The target is the PhnB protein from Rhodobacterales.

Target sequence: MSFTPYIFFDGNCSDAIDFYAEVFGADNVMKMPYSEAPPDVGLPPSESRFMHAQINVGDTVLMCSDNPEGAPSMPQSGFAVAHETKTVEDAKEKFAKLLDGGEVTMPFEPTFFSTGFGMLKDKFGTHWMIMVAEAPAQD

Starting minibinder: NFFEFFRSLSPAERRRFLRAEAAKYLEIAQQYMDSGGDDEKGRKQIQRFAKAARWFQSLLREEADQ

All structures here are computer models, and every effect on binding is a prediction drawn from them, not a measurement.

The first variant changes the binder's F to L at position 2 and F to T at position 17, and is predicted to destabilize the complex. In helix 1, L2 still meets target M32 and P38 but no longer reaches M51. In helix 2, T17 stays against target H52. Either smaller side chain may bury less surface. The starting design remains the template, the best design so far and the basis for the next variant.

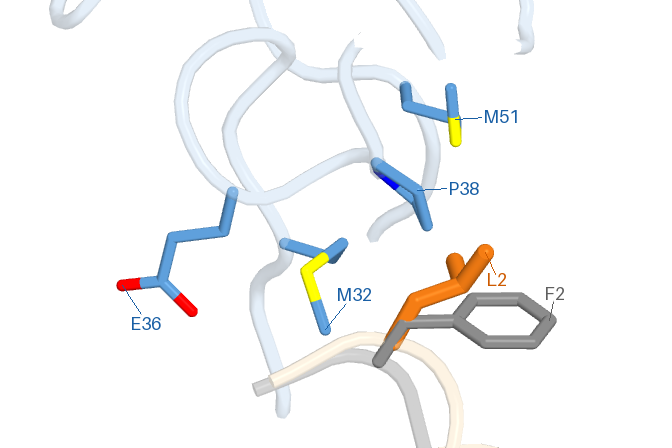
F to L at position 2 near target M32, E36, P38 and M51, with the old side chain gray, the new one orange and target residues blue. Only one of the repeated predictions is pictured each time, with dashes for its possible hydrogen bonds; only those that persist from model to model count as bonds in the text.

Changing K to R at position 24 and R to I at position 48 is computed to be unfavorable. R24 keeps target F8 and the hydrogen bond to S65, while trading a bond to the target's M51 backbone for one to its D66 backbone. In helix 3, I48 loses the arginine's hydrogen bond to the target G42 backbone and its contact with P44. That uncompensated loss is a plausible cause, and neither mutation is kept.

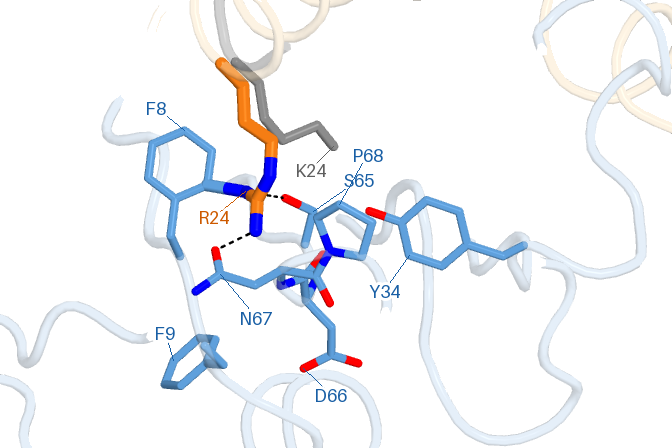
K to R at position 24, with target F8, S65, D66 and N67.

F to Y at position 56, in helix 3, is predicted to destabilize the complex. The phenylalanine lies against target V41 and M51, whereas the tyrosine retains only V41. Its hydroxyl probably suits this nonpolar patch poorly, so F56 stays.

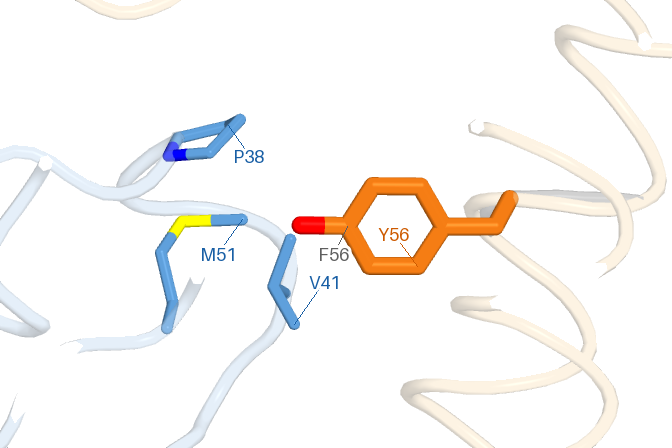
F to Y at position 56, beside target P38, V41 and M51.

E to L at position 21, in helix 2, is predicted to stabilize the complex. Both residues touch target M51, but leucine likely makes the better neighbor because it brings no charge to bury. Binder K24 loses its hydrogen bonds to target M51 and S65, while binder L9 gains contact with target M30 and binder E13 bonds to target Q54. This variant becomes the template.

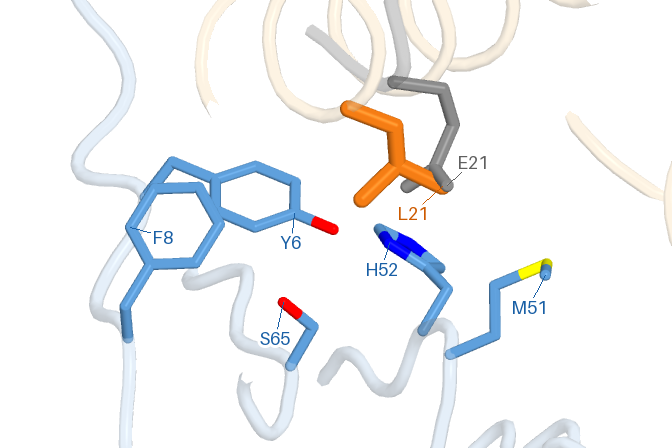
E to L at position 21, among target Y6, F8, M51, H52 and S65.

With E to R at position 40, predicted stability is essentially unchanged. Neither side chain at this helix 3 site has a lasting contact with the target, which probably explains why reversing the charge matters so little. The template keeps E40.

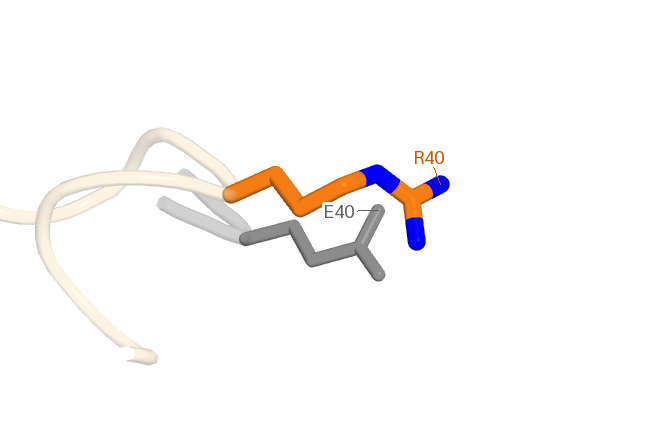
E to R at position 40, with no target residue near enough to show.

Combining F to Y at position 5 with Q to N at position 31 is computed to be strongly unfavorable. In helix 1, Y5 gains a hydrogen bond to target Q54 but gives up K31 and H52, and binder E13 loses its bonds to target Q54 and N56. In helix 2, the shorter N31 falls away from target P72 and M74. With losses at both sites, the cost cannot be assigned to one, and both mutations are dropped.

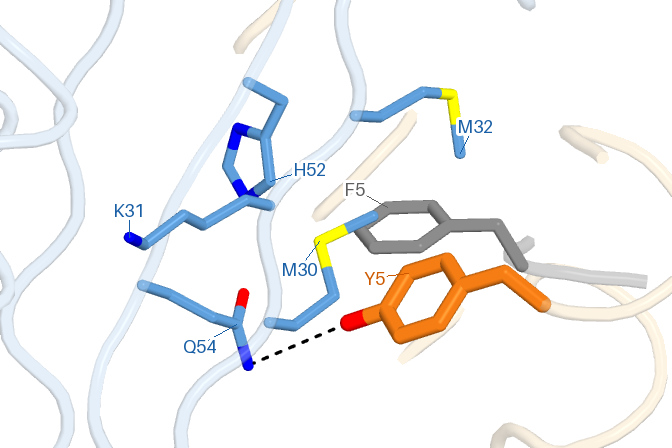
F to Y at position 5, near target M30, K31, M32, H52 and Q54.

A to V at position 52, in helix 3, is predicted to destabilize the complex. Valine adds target V41 to the alanine's contact with L43. However, binder R48 loses its bond to target G42, and binder F49 parts from target L43. The branched side chain seems to crowd its neighbors off this target loop, so alanine is retained.

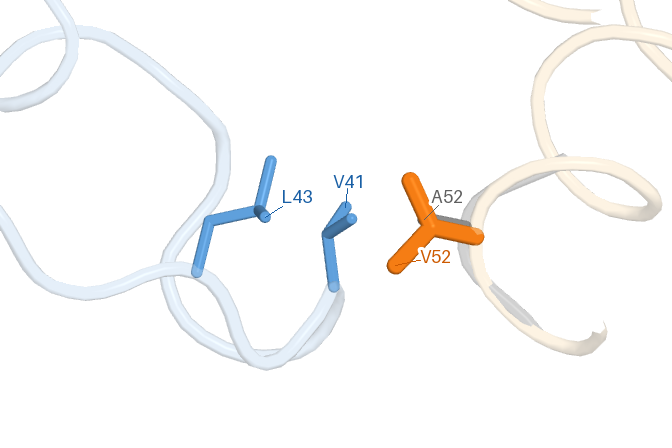
A to V at position 52, next to target V41 and L43.

The computed effect of S to D at position 8 with K to M at position 24 is unfavorable. D8, in helix 1, only grazes target M30, as serine did, and M24 matches the lysine's contacts with target F8 and M74. These contacts do not explain the result, though methionine does lack a polar tip for nearby hydrogen-bond partners. The template is unchanged.

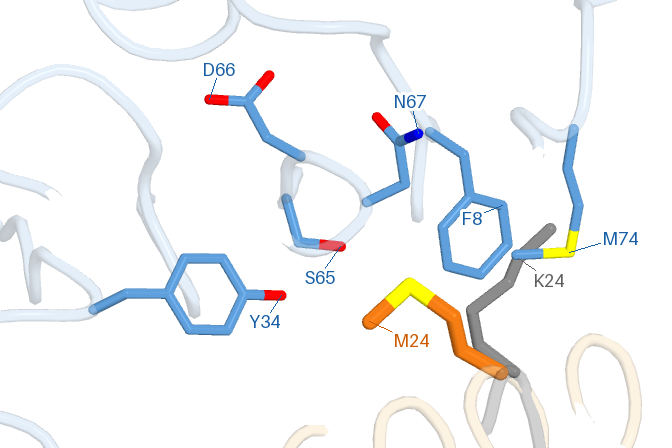
K to M at position 24, with target F8, Y34, S65, D66, N67 and M74.

A variant carrying F to L at position 5 and F to V at position 17 is predicted to destabilize the complex severely. L5 retains target M32 but loses M30, K31 and H52. V17 still touches target H52, while binder K24 and E27 lose target M74. Shrinking two side chains that share H52 may leave it poorly covered, and the pair is discarded.

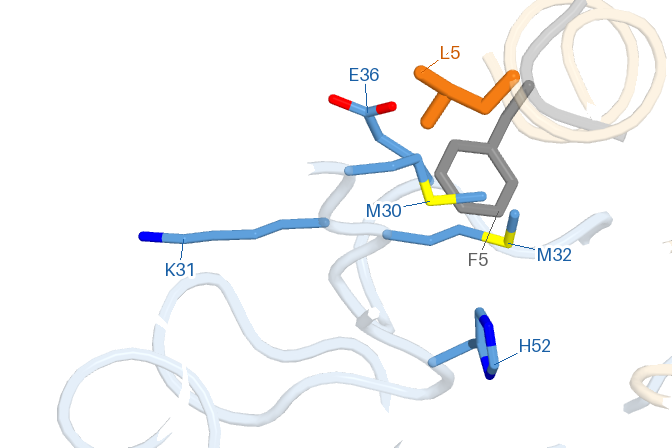
F to L at position 5, near target M30, K31, M32, E36 and H52.

F to M at position 17 together with Y to F at position 32 is computed to be favorable. M17 maintains contact with target H52, and its long, flexible chain may fit there better than the short, branched threonine or valine. F32, in helix 2, stays against target P72 but gives up the hydrogen bond to the G70 backbone, which thus appears dispensable. The contacts show no clear source for the gain. Both mutations enter the template.

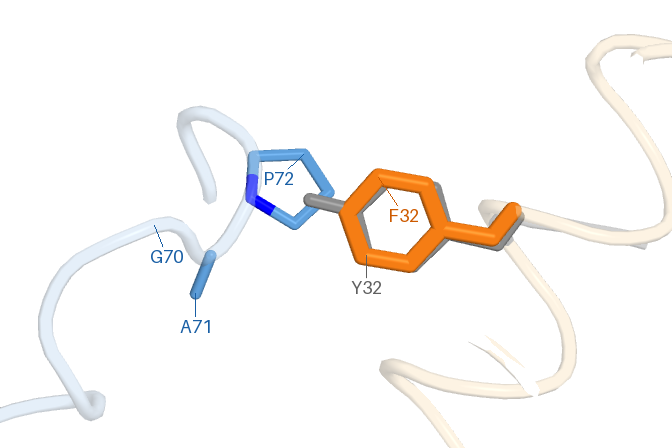
Y to F at position 32, beside target G70, A71 and P72.

Pairing F to D at position 5 with K to R at position 24 is predicted to stabilize the complex. D5 keeps only target M32 and sits near the like charge of E36, seemingly a poor trade. But binder F2 now touches target E36 and forms a backbone hydrogen bond with it, and binder M17 reaches target M32. R24 retains target F8 and M74 and adds a hydrogen bond to N67. Arginine may supply the gain, which would point to I48 as the trouble in the earlier R24 variant, though neither mutation is isolated. Both are carried forward.

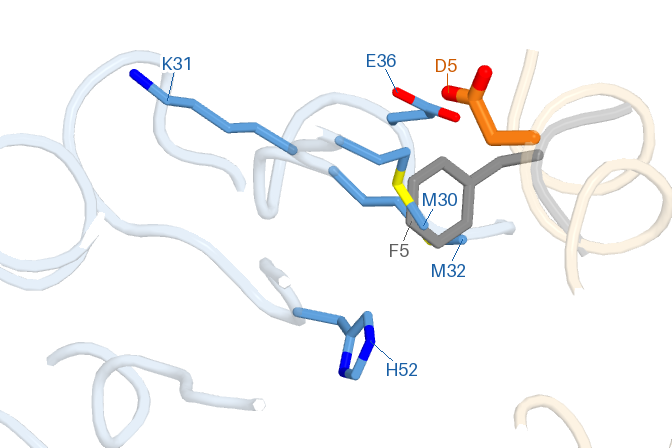
F to D at position 5, near target M30, K31, M32, E36 and H52.

F to Y at position 2 plus Y to F at position 25 is computed to be highly unfavorable. Y2 loses the phenylalanine's whole hold on target M32, E36, P38 and M51. F25, in helix 2, still rests against target L43 and P68 but cannot hydrogen-bond to Y34. A hydroxyl may be unwelcome at the first site and useful at the second. The template keeps F2 and Y25.

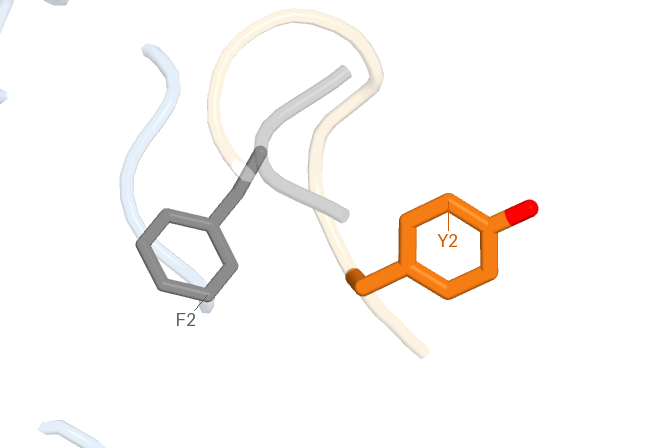
F to Y at position 2, with the old binder overlaid on the new pose and no target residue near enough to show.

S to R at position 8 is computed to be about neutral. The longer arginine reaches target M30, with which serine has no steady contact, but this peripheral touch apparently adds little. S8 stays.

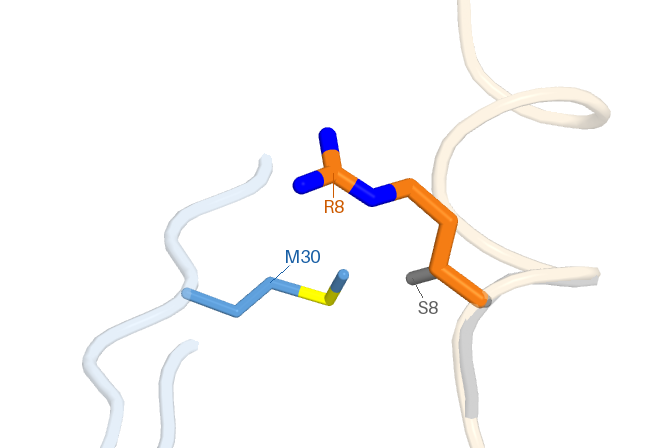
S to R at position 8, beside target M30.

Mutating F to L at position 2 and D to F at position 5 is predicted to destabilize the complex. F5 recovers target M30, K31 and H52, but L2 loses target E36 and M51, and binder M17 loses target M32. Restoring the ring at position 5 apparently cannot make up for removing the one at position 2. Neither change is adopted.

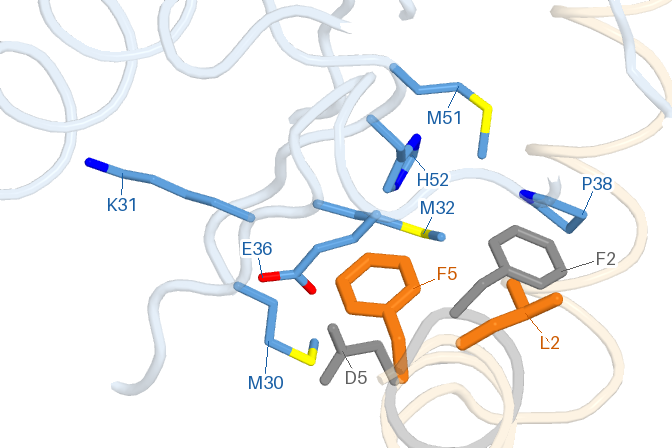
F to L at position 2 and D to F at position 5, with target M30, K31, M32, E36, P38, M51 and H52.

On its own, R to V at position 24 is predicted to destabilize the complex greatly. Valine still touches target F8 but loses M74 and the hydrogen bond to N67. The site appears to need both length and a polar tip, so R24 stays.

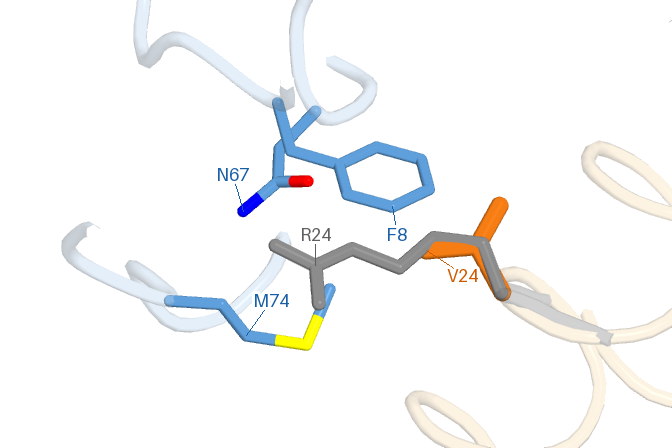
R to V at position 24, among target F8, N67 and M74.

F to L at position 2 with K to E at position 41 is computed to be unfavorable. L2 holds on to target P38 alone, while neither residue at position 41, in helix 3, steadily meets the target. Every variant containing L2 fares worse than its template, making the lost ring the likelier cause. The template stands.

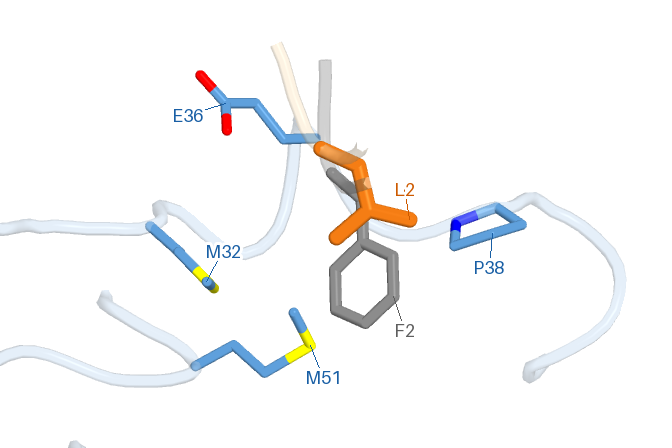
F to L at position 2, near target M32, E36, P38 and M51.

The best design overall carries F to D at position 5, F to M at position 17, E to L at position 21, K to R at position 24 and Y to F at position 32. Its interface is modelled with confidence, and its complex is predicted to be far more stable than the starting one.

Final minibinder: NFFEDFRSLSPAERRRMLRALAARYLEIAQQFMDSGGDDEKGRKQIQRFAKAARWFQSLLREEADQ

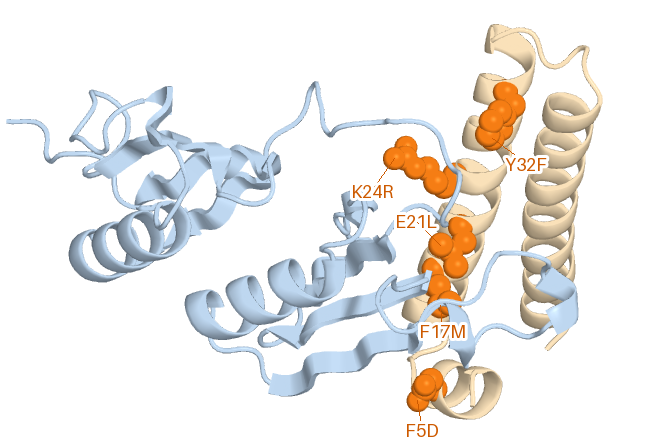
The final complex, with the target pale blue, the binder pale orange and the side chains that differ from the start as orange spheres.

Against this target, the predictions favor phenylalanine at binder positions 2 and 56, covering the nonpolar patch of target M32, P38, V41 and M51. They favor leucine over glutamate at position 21, and a long side chain with a hydrogen-bonding tip at position 24, where arginine spans target F8, M74 and N67. Alanine suits position 52, against target L43.

Evidence from paired mutations is less certain. It supports binder M17 against target H52, Q31 and F32 against target P72, and hydrogen bonds from binder Y25 and R48 to target Y34 and G42. Position 5 accepts aspartate alongside R24, while positions 8 and 40 appear to offer little. The predictions argue against hydroxyls at positions 2 and 56, extra bulk at 52, leucine at 2, and short, branched side chains at 17, 24 and 48.